Side-chain swaps in an antibody Fv against a Jannaschia DUF2383 protein

The starting design was an antibody Fv that sat against a largely helical face of a DUF2383 domain-containing protein from Jannaschia. Nothing here rests on binding measurements, since every structure and every effect was predicted.

Target sequence: MTDRIDALKDLLTRLIDSREGYREALDHVESAHIKTIFQEFMARRDRNASEVRAYLTKAGHNVDDDGSILASAHRTWLGLKDAVTPSNDAATLAEVVRGESALLDAYDNAIEAGAGSDPEYGFLVEQHASLKAAIEQLKAREDLAA

Starting heavy and light chains: VH: QVQLVQSGAEVKKPGSSVKVSCKASGGTFSNLVISWVRQAPGQGLEWMGWIIPINGITNYAQKFQGRVIITADESSNTAYMELNSLKSEDTAVYYCAKHRLEQTPFGGDSGGDAFDIWGQGTMVTVSS VL: DIVLTQTPLSLPVSLGDQASISCRSSQSAYYWFRGNPLHWYLQKPGQSPKLLIYKASNRFSGVPDRFSGSGSGTDFTLKISRVEAEDLGVYFCSQLNYRLRFTFGAGTKLELK

Here is the predicted structure of the unmutated complex.
Amino acid sequence: MTDRIDALKDLLTRLIDSREGYREALDHVESAHIKTIFQEFMARRDRNASEVRAYLTKAGHNVDDDGSILASAHRTWLGLKDAVTPSNDAATLAEVVRGESALLDAYDNAIEAGAGSDPEYGFLVEQHASLKAAIEQLKAREDLAA
Amino acid sequence: QVQLVQSGAEVKKPGSSVKVSCKASGGTFSNLVISWVRQAPGQGLEWMGWIIPINGITNYAQKFQGRVIITADESSNTAYMELNSLKSEDTAVYYCAKHRLEQTPFGGDSGGDAFDIWGQGTMVTVSS
Amino acid sequence: DIVLTQTPLSLPVSLGDQASISCRSSQSAYYWFRGNPLHWYLQKPGQSPKLLIYKASNRFSGVPDRFSGSGSGTDFTLKISRVEAEDLGVYFCSQLNYRLRFTFGAGTKLELK
């Protein structure tokens, strides 16, 4: 069974990956409207990551050890640093939806692992609901861009 | 290194179904993506679909939509391809193949890289 | 789906020749998040296909350096600097679209003159 701290560390890694994915995607999206959406969602993932990090610190887990989490996210990111060229907004949106859906699964795992163990865990339920709504918004934009 | 071992050759009548298995050995199944590709005698390769065994997500070629069902049993490290309503044109060697692991910027499930390991193939003959 | 056109369909060679095989796609498959997802396979007689080149130009582990891939956008090339007997067989390119559906070219048979 996944320990709640391990689930939160995995979630933090995925939140950092999502934030950096939006940062890269902004160089490749042509639609100004989609750029605005990505900028907002990037900021949300940054705040989401900060809240998870704060919870981990309050629970006695040293943020300095997150170097291995950040190093893992960094290695994932480095494999995709190609030329900065807009390609296809529908293709970019499809990739973002796939990633955000995996992030939603990470929230499900973290919430399940911590259910009933900490009354301060409610911030994850709020972040999960916000992400679920964001995924529906992204799917709608993908349909329009296709 | 992972190896893919497929079930044996089959002879089928038109209108029936066939289910070919593909067992992964020598590694973990949980991070794999498995494609099915067929080759009629003397012909080229034809992609049929893929599955991500850990979550059951599939993607099918349009030609096979509605006739092919790809499944996986993670506990036995086995993927399956079932082709229904067989016709003589379905006579072919059926391969399973593992995708290379792919890193994505958003961490999503990837079915998008080359096929680095192939099974030995399963001949399916459809004749009356 | 992306249509891949391979040329030539048959390529007679003598051992030691340089060989060049073309794969042209009906639309660009460059994606900033996947690069050029164009791959090359060799199928020797009676065998399963084997991966040679992935993502246009990357040589798979164990593939001799006489094999090289190049190209981008819609035009891709596989080159063999000095053909050996073990290189004979059918070469296939493959590519995927952004919905992660694969297609193959019809194949190029490399055979002795």

Numbering runs sequentially along each chain, without an antibody numbering scheme. From CDR-H3, heavy Q103 rested on target T76, heavy P105 on target W77, and heavy F106 on target G21, Y22, A25 and V96. In CDR-L1, light W32 lay across target E24, A25, H28 and T92, with a hydrogen bond to T92. Light Y31 and F33 both met target A91, and the latter also reached target E95. Light R34 formed a salt bridge with that glutamate while sitting near the like charge of target R98. From CDR-L3, light Y98 covered target A90, A91 and A94 and made a backbone hydrogen bond with target R98, which light L100 also leaned on.

Each candidate was built on the incumbent, meaning the best design so far, and compared with it.

Light R99→I, in CDR-L3, was predicted to weaken binding sharply. The arginine had only grazed target A146, yet with isoleucine the Fv had no reliable placement. Losing a positive charge near an acidic target may have mattered, but so faint a contact does not explain the size of the effect.

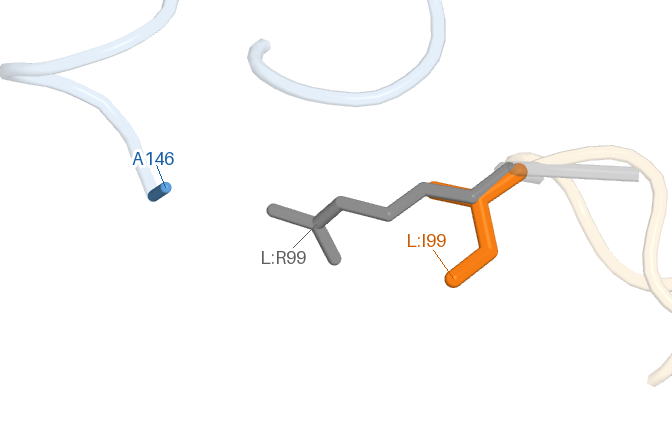
Light R99→I laid onto the earlier pose near target A146, with the old side chain gray, the new one orange and target residues blue. Only one of the repeated predictions is pictured each time, with dashes for its possible hydrogen bonds; the discussion ignores those that don't recur across predictions.

Light Y30→I was predicted to be deleterious. This CDR-L1 tyrosine had brushed target D82 and A83, whereas the isoleucine brushed target R14 in a shifted pose. The ring may have helped locate the edge of the interface in a way that a shorter, branched side chain could not.

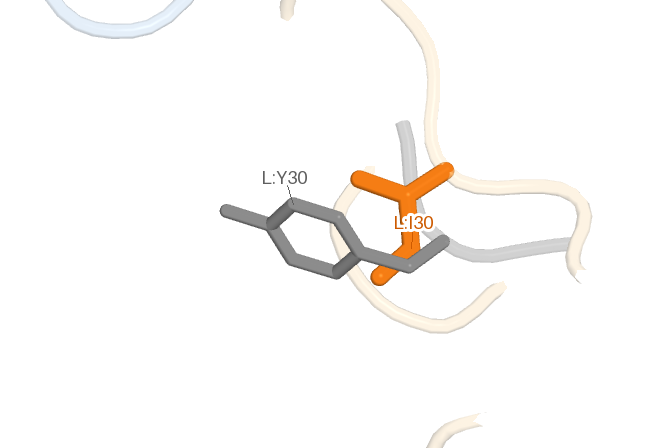
Light Y30→I with the old binder laid onto the new pose, and no target residue close enough to draw.

For light F102→I, in CDR-L3, the prediction was weaker binding. Neither residue touched the target consistently, so direct contacts offer no explanation. The pose changed, which could mean that the phenylalanine supported the loops from within the Fv.

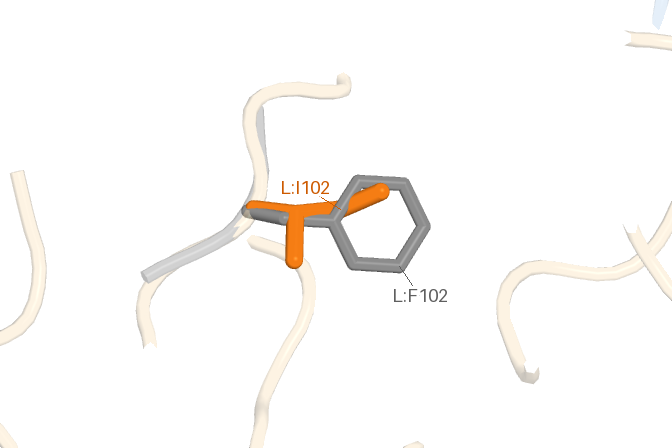
Light F102→I with the old binder laid onto the new pose, and no target residue within drawing range.

Light W32→V was predicted to be strongly deleterious. The tryptophan had spanned target E24, A25, H28 and T92, and the candidate had no dependable docking position. Valine is hydrophobic but probably too small to bridge that patch, and its side chain cannot hydrogen bond to target T92.

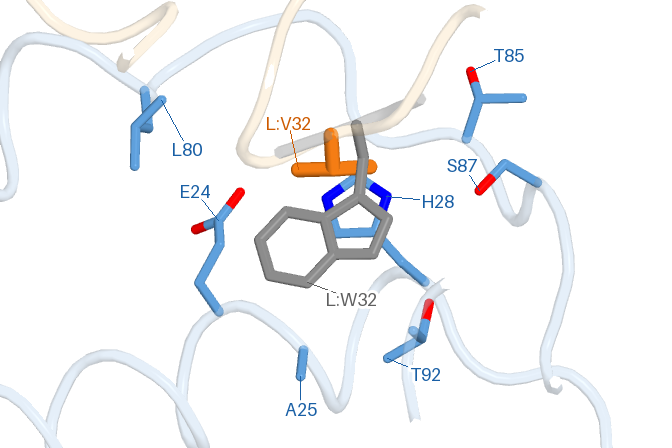
Light W32→V laid onto the earlier pose, with target E24, A25, H28, L80, T85, S87 and T92.

A threonine in the same place, light W32→T, was also predicted to weaken binding greatly, and no trustworthy complex emerged. Threonine can donate a hydrogen bond, but it is about the size of valine. A hydroxyl so close to the backbone apparently could not replace the reach and flat surface of the indole ring.

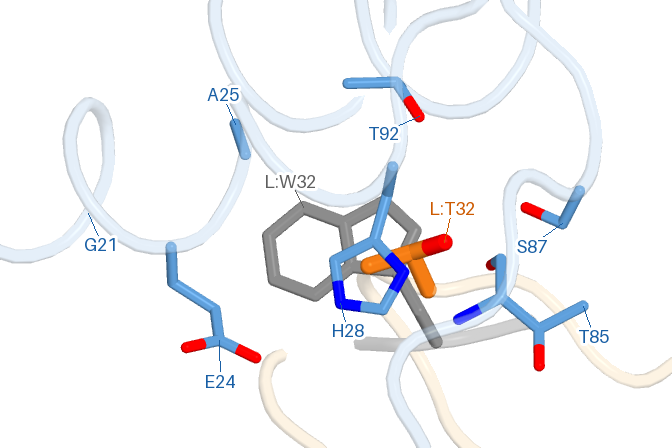
Light W32→T laid onto the earlier pose, with target G21, E24, A25, H28, T85, S87 and T92.

Heavy F106→Y came out as strongly deleterious in the prediction. Phenylalanine had nestled against target G21, Y22, A25 and V96, a mostly nonpolar patch where the small glycine and alanine leave room for a ring. Adding just a hydroxyl left the pose uncertain, suggesting that the site had no spare room or no partner for a buried polar group.

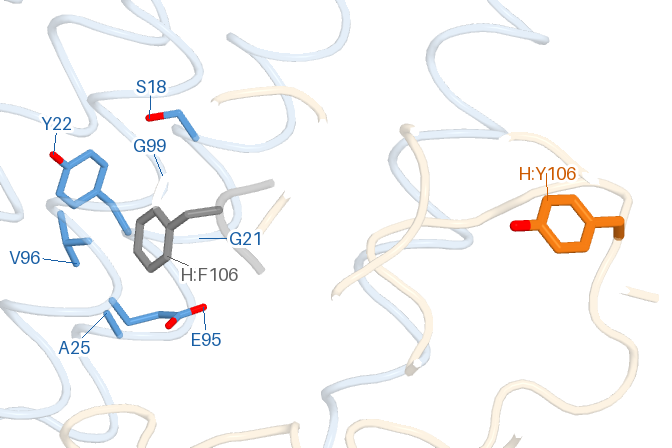
Heavy F106→Y laid onto the earlier pose, with target S18, G21, Y22, A25, E95, V96 and G99.

Light G35→S was predicted to weaken binding severely. The glycine had made only glancing contact with target D82, and the serine candidate did not settle into a credible pose. Glycine allows backbone angles that other residues resist, so the cost may have come from reshaping CDR-L1 just beyond its contact residues.

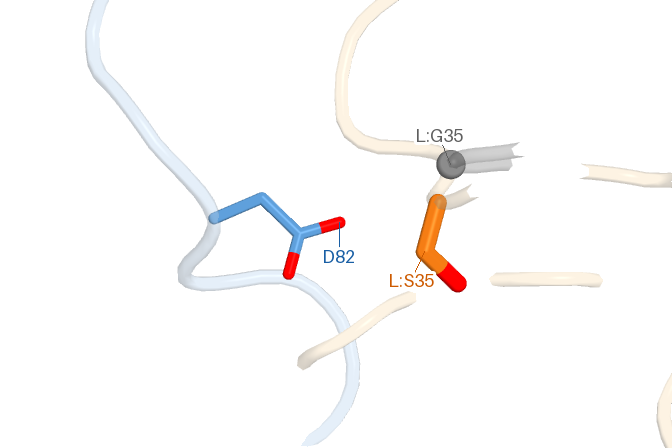
Light G35→S laid onto the earlier pose, next to target D82.

Heavy T104→V was predicted to strengthen binding, and this candidate became the incumbent. The swap replaced a hydroxyl with a methyl group in CDR-H3 while keeping the branched shape. Threonine had lightly touched target T76 and E95, and valine kept those touches while adding faint ones with target W77 and R98.

The clearer changes were elsewhere. Heavy F106 gained packing against target S18, and heavy G107 and D109 gained backbone hydrogen bonds with target R98, while light Y98 lost its hydrogen bond to that arginine and light L100 lost its packing there. A plausible reading is that the less polar residue helped CDR-H3 seat itself and take over target R98 from the light chain.

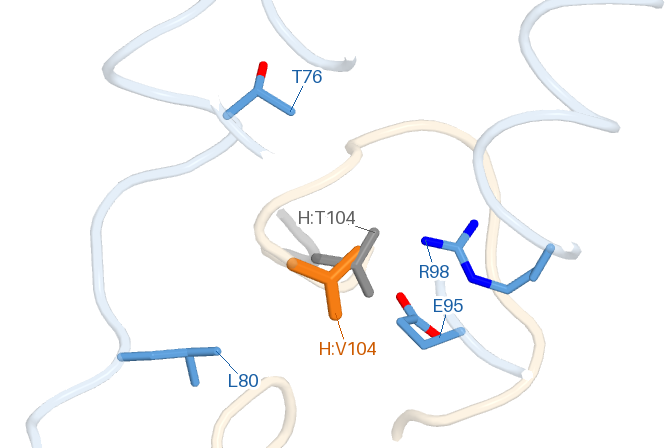
Heavy T104→V, with target T76, L80, E95 and R98.

On the new incumbent, heavy F106→D was predicted to be highly deleterious. The ring had been lying against target S18, G21, Y22 and V96, and with aspartate no convincing arrangement was found. The swap removed most of the nonpolar surface and introduced a charge that would probably be costly to bury there.

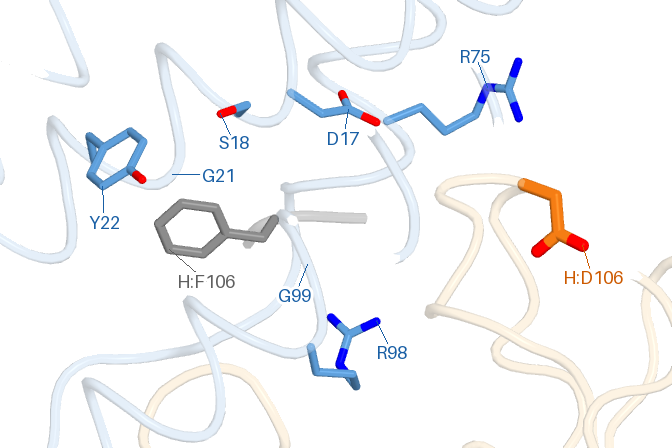
Heavy F106→D laid onto the earlier pose, with target D17, S18, G21, Y22, R75, R98 and G99.

Light W32→L was predicted to weaken binding by a wide margin. The tryptophan still held its contacts with target E24, A25, H28 and T92 in the incumbent, but the leucine candidate could not be placed with confidence. Alongside valine and threonine, this suggested that even a larger aliphatic group could not stand in for a broad ring that also donates a hydrogen bond.

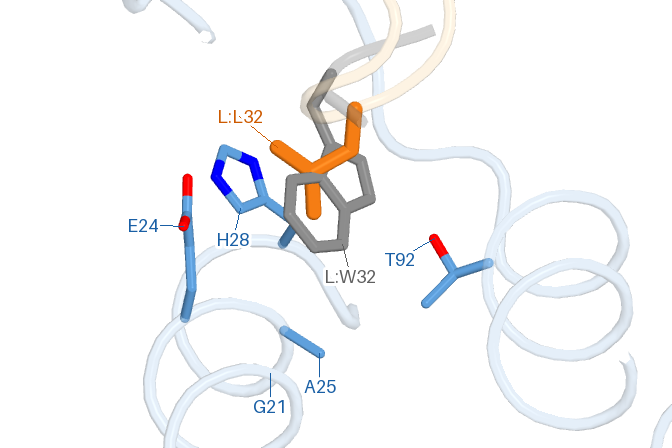
Light W32→L laid onto the earlier pose, with target G21, E24, A25, H28 and T92.

With light F33→Y, predicted binding weakened steeply. The phenylalanine had pressed against target A91 and E95, and the tyrosine version lacked a well-defined pose. A nearby glutamate might seem a good partner for a hydroxyl, but that depends on where the ring points, and here the extra group may simply have crowded the interface.

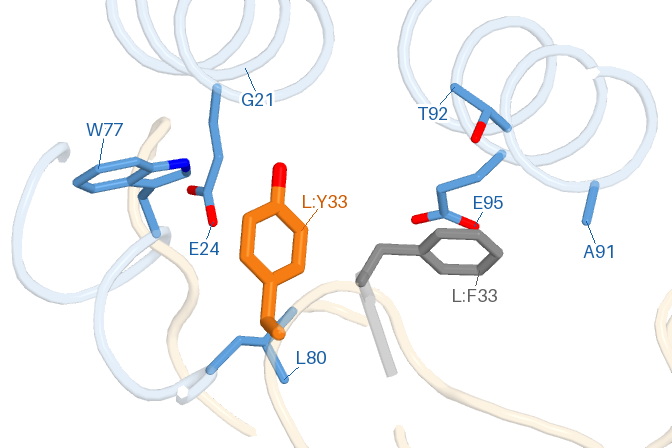
Light F33→Y laid onto the earlier pose, with target G21, E24, W77, L80, A91, T92 and E95.

Heavy G107→Y was predicted to be severely deleterious. The glycine had made a backbone hydrogen bond with target R98, and the candidate gave no reliable complex. Tyrosine offers the same backbone groups, so its side chain presumably either got in the way or altered the turn just after heavy F106.

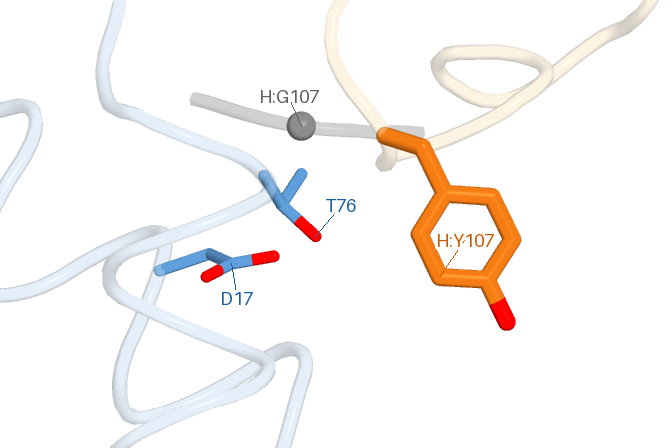
Heavy G107→Y laid onto the earlier pose, with target D17 and T76.

Heavy F106→N was likewise predicted to weaken binding greatly. The ring's contacts with target S18, G21, Y22 and V96 gave way to an unresolved pose. Asparagine is neutral, so charge alone was unlikely to explain the aspartate result. All the replacements tried here added polarity, which pointed to a preference for a snug, nonpolar ring.

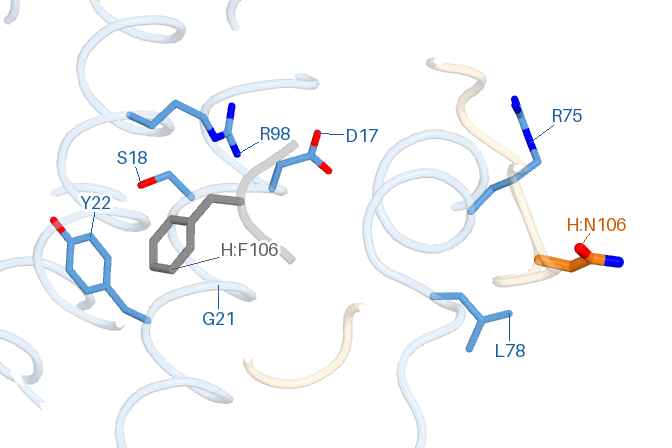
Heavy F106→N laid onto the earlier pose, with target D17, S18, G21, Y22, R75, L78 and R98.

Heavy D109→T was predicted to be beneficial and joined heavy T104→V in the incumbent. The aspartate in CDR-H3 had made a backbone hydrogen bond with target R98, whereas threonine only skimmed that residue, so the contacts do not explain the gain. Shedding a negative charge near an acidic target, or changing the loop's preferred shape, might have outweighed the lost bond.

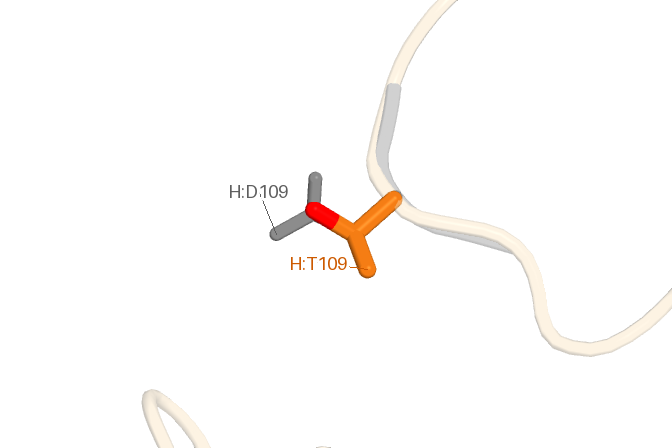
Heavy D109→T, with no target residue close enough to draw.

Heavy G107→E was predicted to weaken binding drastically. In place of the glycine's backbone hydrogen bond with target R98, there was no dependable pose. Glutamate could in principle pair with that arginine, but target D17 was also nearby, and the tyrosine result hinted that carrying a side chain here was itself the difficulty.

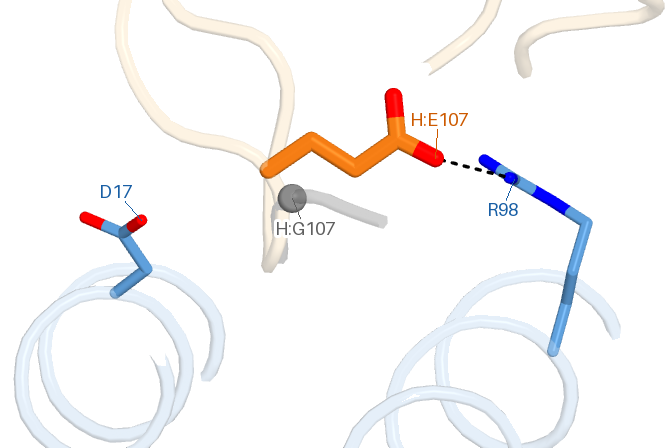
Heavy G107→E, with target D17 and R98.

Heavy G107→S, a much smaller change, was predicted to be strongly deleterious too. The pose shifted, and the backbone hydrogen bond gave way to weak touches on target R14, E95, R98 and G99. The incumbent's hydrogen bond from heavy N55 to target D105 was also lost, as was the packing of heavy S110 on target R98. With aromatic, acidic and small polar replacements all disfavored, this position probably needed glycine's minimal size or backbone freedom.

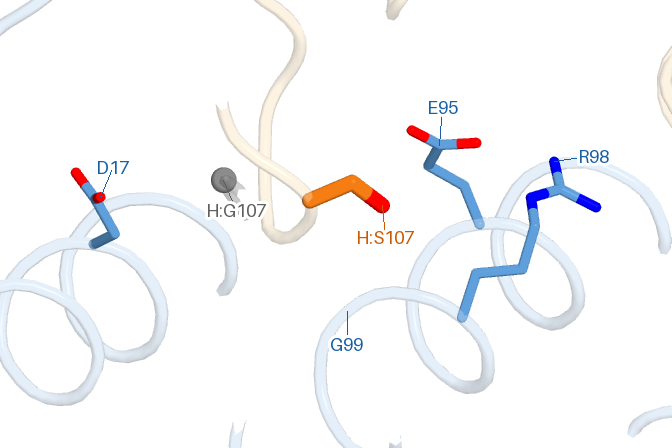
Heavy G107→S, with target D17, E95, R98 and G99.

The best design overall was heavy T104→V + heavy D109→T, with the light chain unchanged. It was predicted to bind far more strongly than the start, although confidence in its modelled interface was only moderate.

Final heavy and light chains: VH: QVQLVQSGAEVKKPGSSVKVSCKASGGTFSNLVISWVRQAPGQGLEWMGWIIPINGITNYAQKFQGRVIITADESSNTAYMELNSLKSEDTAVYYCAKHRLEQVPFGGTSGGDAFDIWGQGTMVTVSS VL: DIVLTQTPLSLPVSLGDQASISCRSSQSAYYWFRGNPLHWYLQKPGQSPKLLIYKASNRFSGVPDRFSGSGSGTDFTLKISRVEAEDLGVYFCSQLNYRLRFTFGAGTKLELK

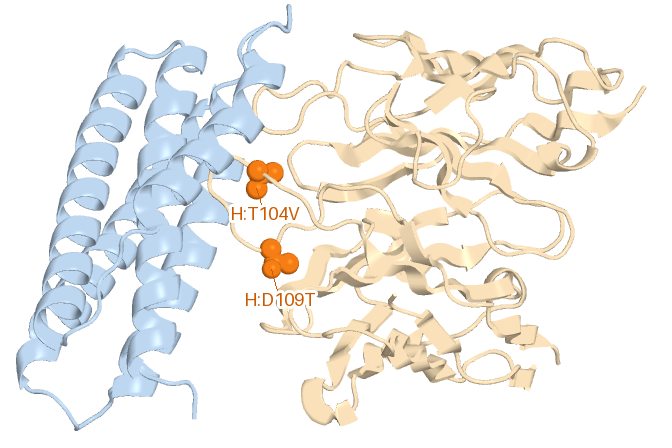
The whole final complex, with the target pale blue, the binder pale orange and heavy T104→V + heavy D109→T shown as orange spheres.

For this target, the predictions favored an interface carried by aromatic rings. They called for phenylalanine at heavy 106, against target S18, G21, Y22, A25 and V96; tryptophan at light 32, covering target E24, A25 and H28 and hydrogen bonding to target T92; and phenylalanine at light 33, against target A91 and E95.

Around that core, they favored glycine at heavy 107, with its backbone bonded to target R98, and glycine at light 35. Light Y30, R99 and F102 were all preferred over isoleucine. In the final model, light Y30 lay on target A83 and T85 and hydrogen bonded to the backbone of target L80, while light R99 formed a salt bridge with target E142. Other contacts, including light R34 with target E95, heavy P105 with target W77 and heavy N55 with target D105, were never tested by a direct swap.

The predicted gains came from lightly contacting CDR-H3 positions, with nonpolar valine at heavy 104 and uncharged threonine at heavy 109. The predictions argued against adding polarity to the contacting phenylalanines, shrinking the tryptophan, giving either glycine a side chain, or assuming that a residue with little contact is free to change.